# Fitting a nanobody to thioredoxin

A proline in a surface loop of thioredoxin marks the middle of this site, with methionines close by and a glutamate-rich helix running away from it.

Target: MLRTNLTHILSEQEHAKLLQENENVMVCCGRMGPMCIPVYEVMEELENEYPHVKFADMEFDIPDARVIRDLPECRNFAGLPFVVYYKNGKVVKATSSIQSRDQITSILDQYFGQEVKETATK

Starting nanobody: QVQLQESGGGLVQPGGSLRLSCAASGYTYRILYDNWVRQAPGEGREWVSGISWKTGRTYYADSVKGRFTIARDNVKNTLYLLMDSLKSDDTAVYYCARVELDRANDKFVLYWGQGTQVTVSS

Predicted starting complex, target first:
Amino acid sequence: MLRTNLTHILSEQEHAKLLQENENVMVCCGRMGPMCIPVYEVMEELENEYPHVKFADMEFDIPDARVIRDLPECRNFAGLPFVVYYKNGKVVKATSSIQSRDQITSILDQYFGQEVKETATK
Amino acid sequence: QVQLQESGGGLVQPGGSLRLSCAASGYTYRILYDNWVRQAPGEGREWVSGISWKTGRTYYADSVKGRFTIARDNVKNTLYLLMDSLKSDDTAVYYCARVELDRANDKFVLYWGQGTQVTVSS
Repeated sequence: MLRTNLTHILSEQEHAKLLQENENVMVCCGRMGPMCIPVYEVMEELENEYPHVKFADMEFDIPDARVIRDLPECRNFAGLPFVVYYKNGKVVKATSSIQSRDQITSILDQYFGQEVKETATK
Repeated sequence: QVQLQESGGGLVQPGGSLRLSCAASGYTYRILYDNWVRQAPGEGREWVSGISWKTGRTYYADSVKGRFTIARDNVKNTLYLLMDSLKSDDTAVYYCARVELDRANDKFVLYWGQGTQVTVSS
């Protein structure tokens, strides 16, 4: 289990349930390593700014992480983390390796929009 | 360029303690994250511990939690790993690693030190 403050996906069943229960989902599949931890920290910060998005992590090396490792969208990825963005249970974007806060928020805004017109204060 | 130099390794008995240091020769970009990674003979690299520059939050692998403490001295630009209750399984070369963000080019740079040997032998 990853040592983050994010929701942890520990099984295929939890992955499926999370996608059923949430319209907009960002899953970061990785390890506790130098290219992954900065992404987890950005996700933890963004939870308050994007209450309409469900943020979760999944440990890359568990067998059930094949739900992400084997995605066609991730086939050519060369480095961790594998980050997958889902809308209504379908992949709309996937990225590999470390991403900046600006790169992540650009994707969230493009595919999931922003919270209502009134801006949430962090 | 940033150069990282580890020191403080050596031979120690089981149950003993060591303090590792990683001196950095400045920085080039925005520092995000400092880490310790180890490699035992004939094995791959294993992430040990990390510390976030922004938040000061510390992270530990399950194998070292409760025994190792990571710390930073930002004035000296030095990263530390205090290792207590050492076991033979902790025998490895210990590397420090630093993640920086080049904000102008939105690129991440990962720096590695040369490593310092820790040997735990009865």

Numbering is sequential along each chain, without an antibody scheme. The proline, target Pro34, meets binder Tyr33, Asn35 and Val99. The binder's CDR2 faces target Glu41, Glu44 and Glu45, while CDR3 lies along the target loop from Ile98 to Ser100. All structures are predicted, and every effect comes from comparing computed interfaces, with nothing measured. Each swap is made in the binder.

## 1. Tyr59→Asp

When Tyr59→Asp is introduced into the starting design, predicted binding declines sharply. This CDR2 tyrosine rests against target Met32, Ile37 and Glu41 and hydrogen-bonds to the glutamate, whereas aspartate only grazes target Arg3. Binder Tyr33 also shifts from target Pro34 to Glu41, and binder Leu110 reaches target Met35. Losing the ring and adding charge near an acidic helix probably both hurt.

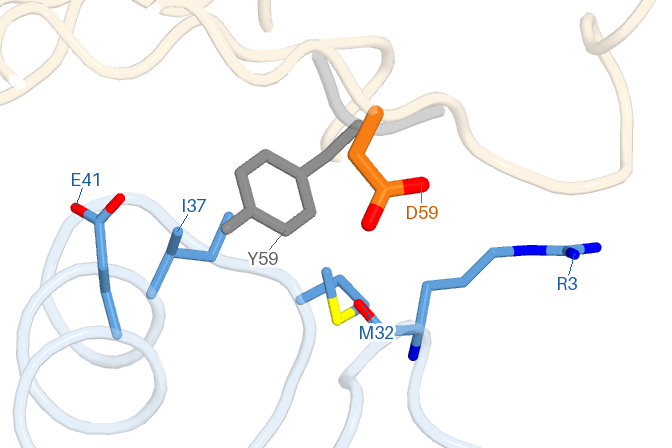
Tyr59→Asp, with the old side chain gray, the new one orange, and target Arg3, Met32, Ile37 and Glu41 blue. In every panel, a dashed line is a polar contact in that particular model; some don't hold up in repeat predictions, and the text doesn't count them.

## 2. Phe108→Tyr

Predicted affinity for Phe108→Tyr is essentially unaltered. Either CDR3 ring lies against target Ile98, Gln99 and Ser100. The hydroxyl adds a hydrogen bond to the Gln99 backbone, perhaps only repaying the cost of leaving water. The starting design remains the running best.

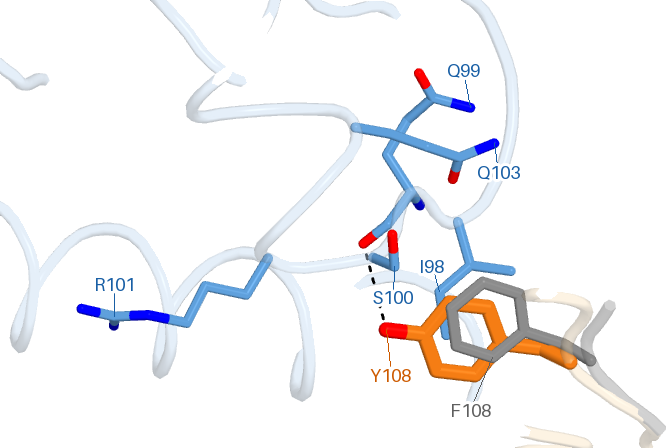
Phe108→Tyr beside target Ile98, Gln99, Ser100, Arg101 and Gln103.

## 3. Ser52→Lys

For the Ser52→Lys variant, the computed strength of binding shrinks greatly. The small CDR2 serine hydrogen-bonds to target Glu41. Lysine might seem a natural partner for that acid, but the variant cannot be placed reliably, so lack of room is only a guess.

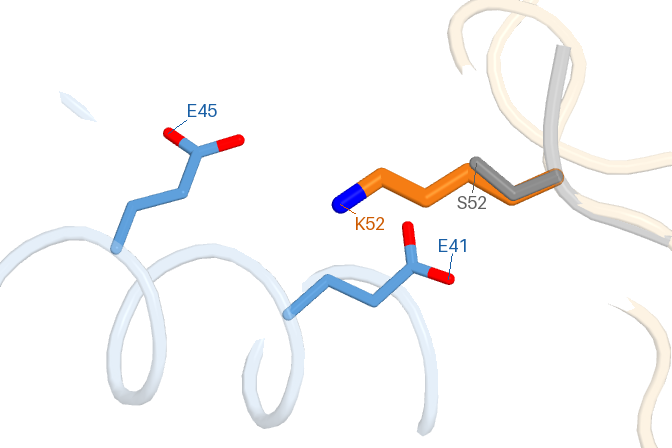
Ser52→Lys laid onto the earlier design's pose, with target Glu41 and Glu45.

## 4. Phe108→Ile

Carrying Phe108→Ile, the modelled complex appears more stable than the running best. Isoleucine keeps the contacts with target Ile98, Gln99 and Ser100, and binder Leu110 now settles against target Met35. A smaller side chain may let CDR3 seat more closely. This swap is carried forward.

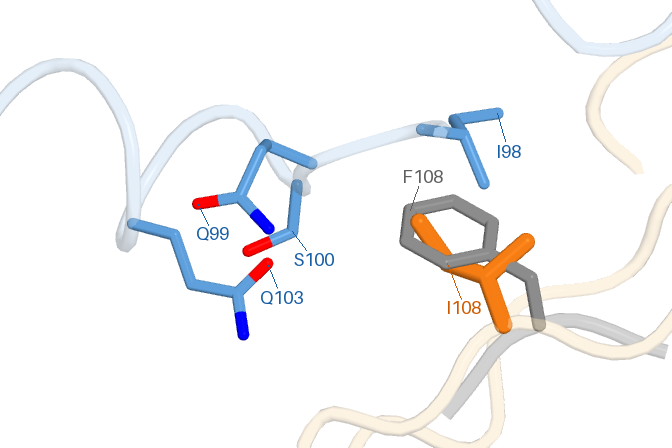
Phe108→Ile with target Ile98, Gln99, Ser100 and Gln103.

## 5. Ile108→Leu

As a variant of the running best, Ile108→Leu is predicted to be a weaker binder. Leucine touches the same target residues, so the contacts do not explain the difference. Isoleucine stays.

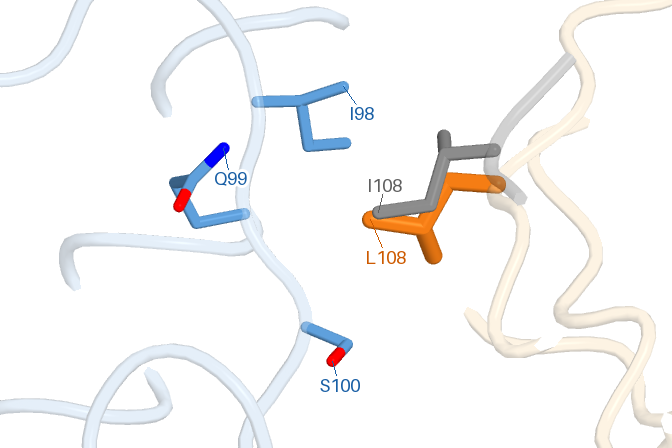
Ile108→Leu against target Ile98, Gln99 and Ser100.

## 6. Arg57→Lys

When Arg57→Lys enters the running best, modelled binding declines. The CDR2 arginine forms a salt bridge with target Glu44; lysine loses it and merely brushes target Arg3 and Asn5. Binder Tyr59 also loses its packing against target Glu41. Charge alone seems insufficient without arginine's reach and broad guanidinium group.

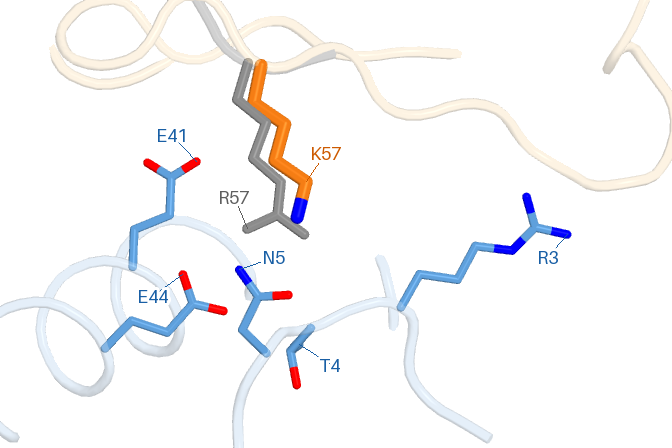
Arg57→Lys among target Arg3, Thr4, Asn5, Glu41 and Glu44.

## 7. Val109→Tyr

Computed affinity for Val109→Tyr is improved. Neither side chain makes lasting contact with the target, so the interface offers no direct explanation. Tyrosine might help shape CDR3, where it sits between binder Ile108 and Leu110. It joins the running best.

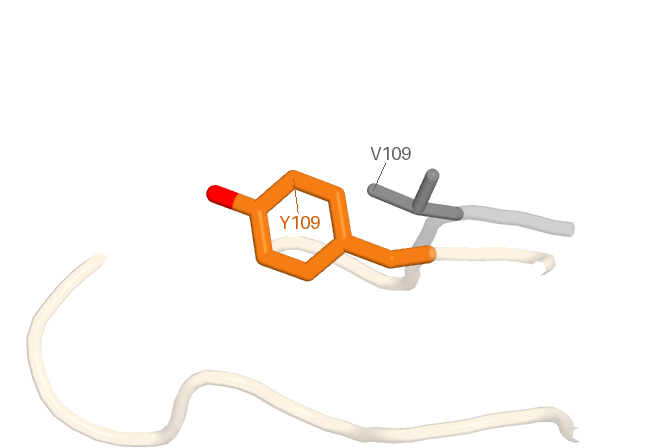
Val109→Tyr, with no target residue near enough to draw.

## 8. Leu110→Tyr

For the Leu110→Tyr variant, expected binding strength falls steeply. This CDR3 leucine leans on target Met35, and tyrosine touches both Met35 and Pro34. The extra contact may reflect crowding of the central loop by a larger, more polar side chain. Leucine is retained.

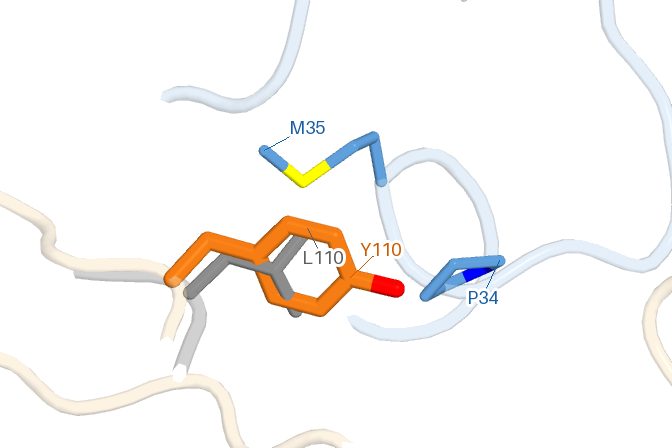
Leu110→Tyr next to target Pro34 and Met35.

## 9. Asn35→Ile

With Asn35→Ile, the predicted complex appears far less stable than the running best. The CDR1 asparagine sits against target Pro34. A hydrophobic replacement looks reasonable beside proline, but no dependable binding geometry emerges to show what changes.

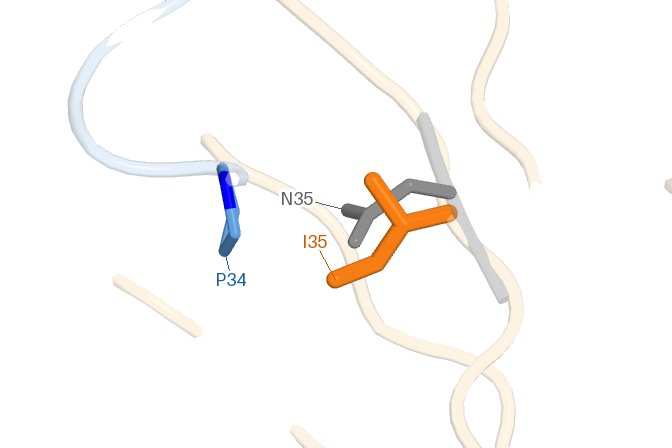
Asn35→Ile with target Pro34.

## 10. Asn35→Leu

The Asn35→Leu variant is predicted to be a much weaker binder. Leucine still meets target Pro34, but framework Trp47 loses target Gly33, and the backbone of binder Tyr60 gains a hydrogen bond to target Arg3. Together with the previous step, this suggests that asparagine's polarity or shape helps seat the nanobody. Asn35 stays.

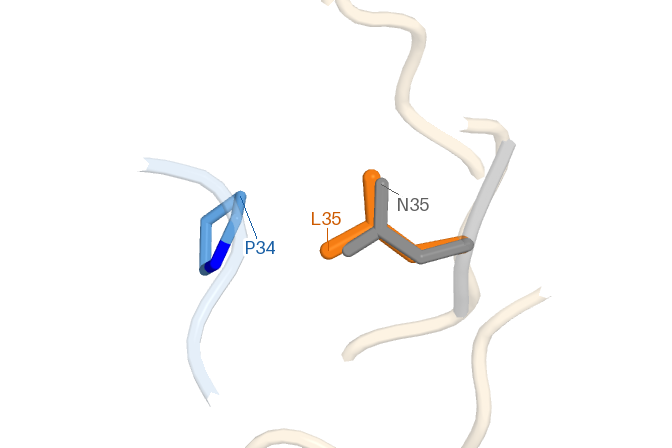
Asn35→Leu beside target Pro34.

## 11. Tyr33→Leu

When Tyr33→Leu is introduced, predicted binding improves. Both CDR1 side chains cover target Pro34, Ile37 and Pro38. With the partners unchanged, one can only infer that a compact aliphatic group suits this nonpolar patch better than a phenol. Leu33 is carried forward alongside Ile108 and Tyr109.

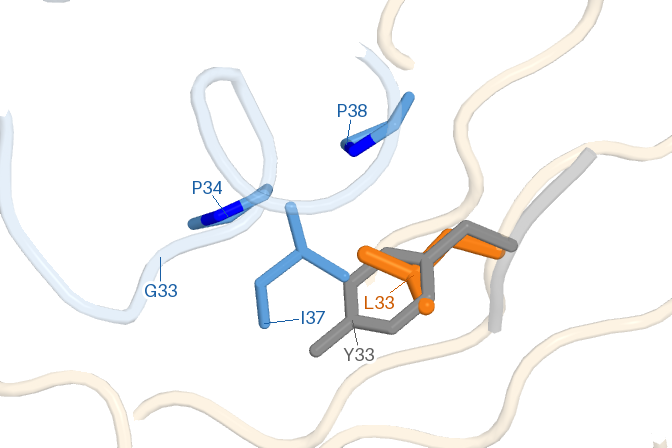
Tyr33→Leu over target Gly33, Pro34, Ile37 and Pro38.

## 12. Lys54→Asn

Expected affinity for Lys54→Asn is about the same. The CDR2 lysine pairs with target Glu45, while asparagine finds no steady partner. That salt bridge apparently contributes little, as is common where water competes for the charges. The running best keeps lysine.

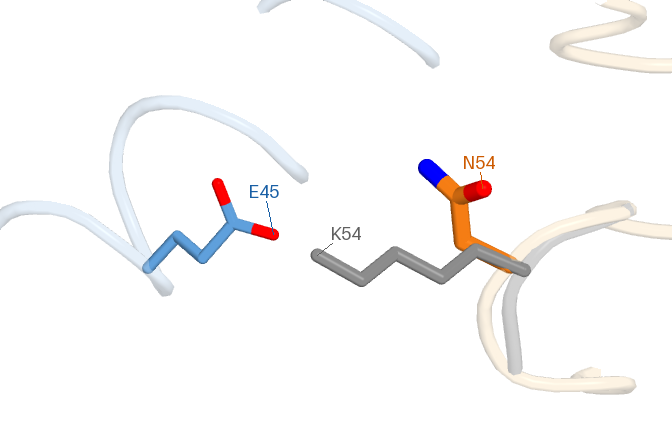
Lys54→Asn with target Glu45.

## 13. Thr55→Asn

For the Thr55→Asn variant, modelled binding strength persists. Both small polar residues only skim target Glu41 from CDR2, so there seems little to gain or lose. Threonine remains.

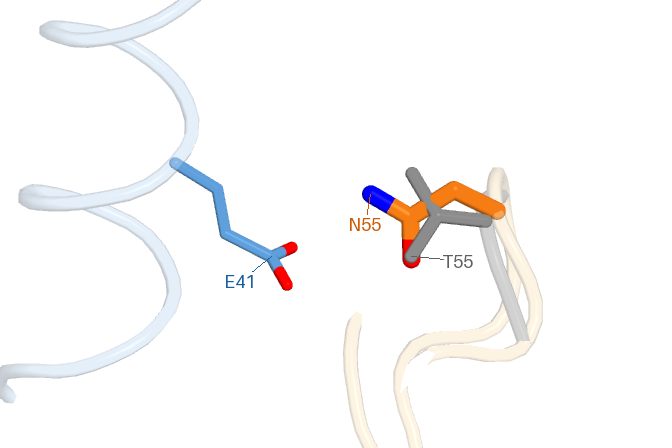
Thr55→Asn near target Glu41.

## 14. Leu33→Ile

Carrying Leu33→Ile, the computed complex appears about as stable as the running best. Isoleucine holds target Ile37 and Pro38 but gives up Pro34, while binder Leu32 picks up target Pro38. These changes may offset each other, and leucine stays.

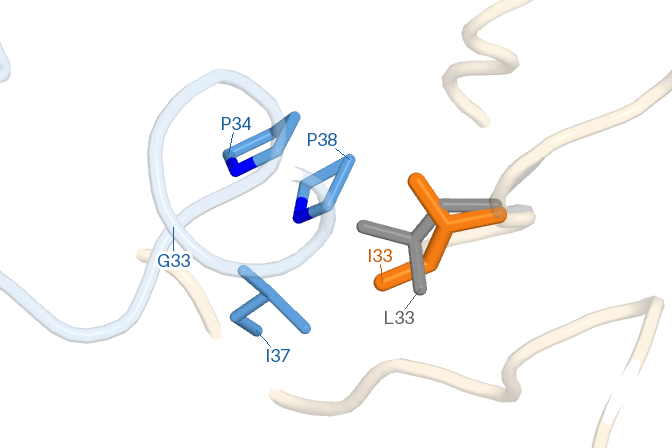
Leu33→Ile with target Gly33, Pro34, Ile37 and Pro38.

## 15. Tyr59→Phe

As a variant of the running best, Tyr59→Phe is predicted to bind about equally well. The ring still covers target Met32, Ile37 and Glu41; its hydrogen bond to Glu41 disappears, and binder Thr55 supplies one instead. Set beside step 1, this suggests the ring matters more than the hydroxyl. Tyrosine is kept.

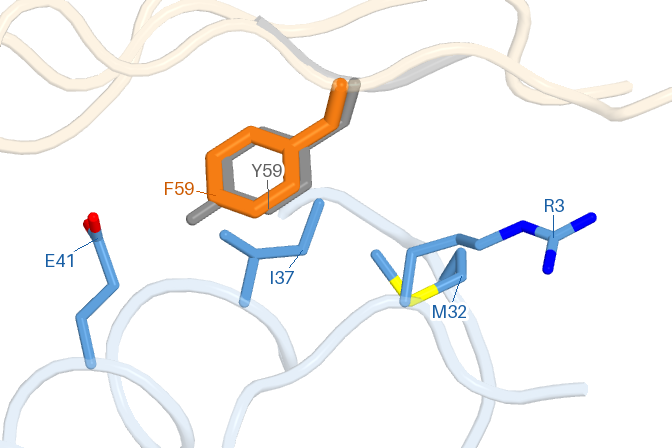
Tyr59→Phe beside target Arg3, Met32, Ile37 and Glu41.

## 16. Ile108→Leu

When Ile108→Leu is introduced again, now alongside binder Leu33 and Tyr109, predicted binding holds steady. Contacts with target Ile98, Gln99 and Ser100 are preserved. The same swap was unfavorable in step 5, so isoleucine's advantage may depend on the surrounding sequence. The running best is unchanged.

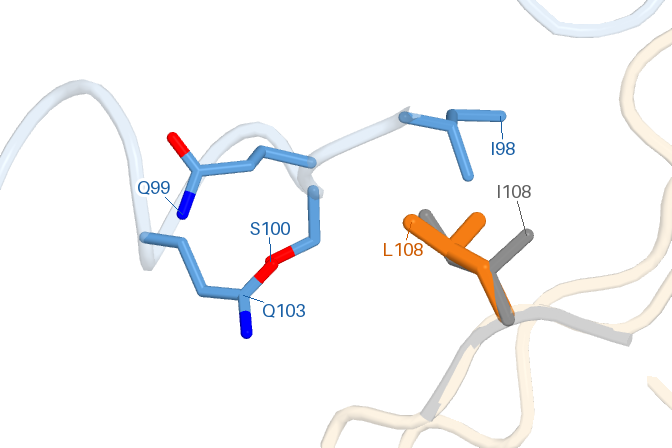
Ile108→Leu with target Ile98, Gln99, Ser100 and Gln103.

## 17. Asp106→Asn

Modelled affinity for Asp106→Asn is essentially unaltered. The CDR3 aspartate hydrogen-bonds to target Ser100 but lies near the like charge of target Asp102. Asparagine keeps the bond, removes the charge and rests against target Gln103, hydrogen-bonding to it through its own backbone. Why these tidier contacts bring no gain is unclear, and aspartate stays.

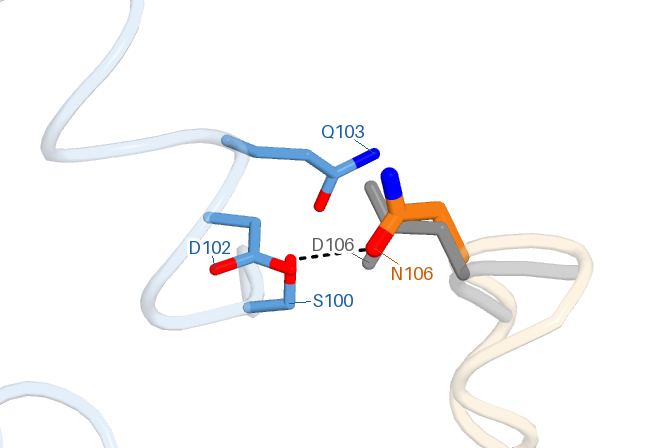
Asp106→Asn among target Ser100, Asp102 and Gln103.

## What thioredoxin wants from a binder

The overall best carries Tyr33→Leu, Phe108→Ile and Val109→Tyr. It is predicted to bind far better than the start, with a confidently modelled interface.

Final nanobody: QVQLQESGGGLVQPGGSLRLSCAASGYTYRILLDNWVRQAPGEGREWVSGISWKTGRTYYADSVKGRFTIARDNVKNTLYLLMDSLKSDDTAVYYCARVELDRANDKIYLYWGQGTQVTVSS

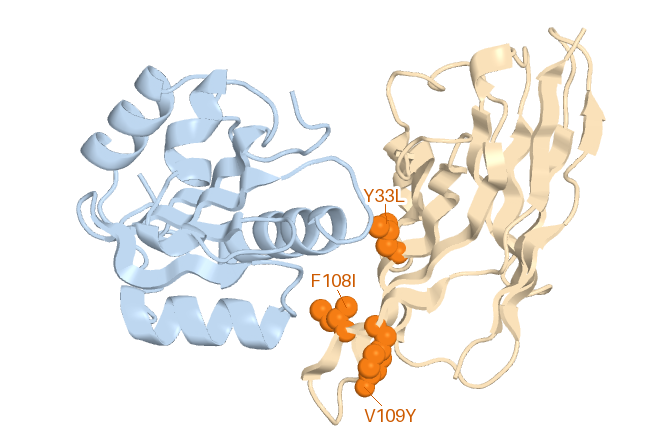
The final complex, with thioredoxin pale blue, the nanobody pale orange, and side chains that differ from the start as orange spheres.

The predictions favor a close, mostly nonpolar fit around target Pro34 and its neighbors, supplied by binder Leu33, Trp47, Val99 and Leu110, with polar Asn35 preserved among them. Binder position 33 takes leucine or isoleucine. At 108, isoleucine is preferred to phenylalanine, with leucine matching it only in the later background. Tyrosine is favored at 109, apparently indirectly.

Along the target's acidic helix, the models favor a binder with an aromatic ring at 59, serine at 52 for target Glu41, and arginine at 57 for target Glu44. Binder positions 54, 55 and 106 each tolerate asparagine.

The predictions argue against aspartate at binder position 59, lysine at 52 or 57, leucine or isoleucine at 35, and tyrosine at 110. On this surface, fit appears to count for more than an added contact or a complementary charge alone.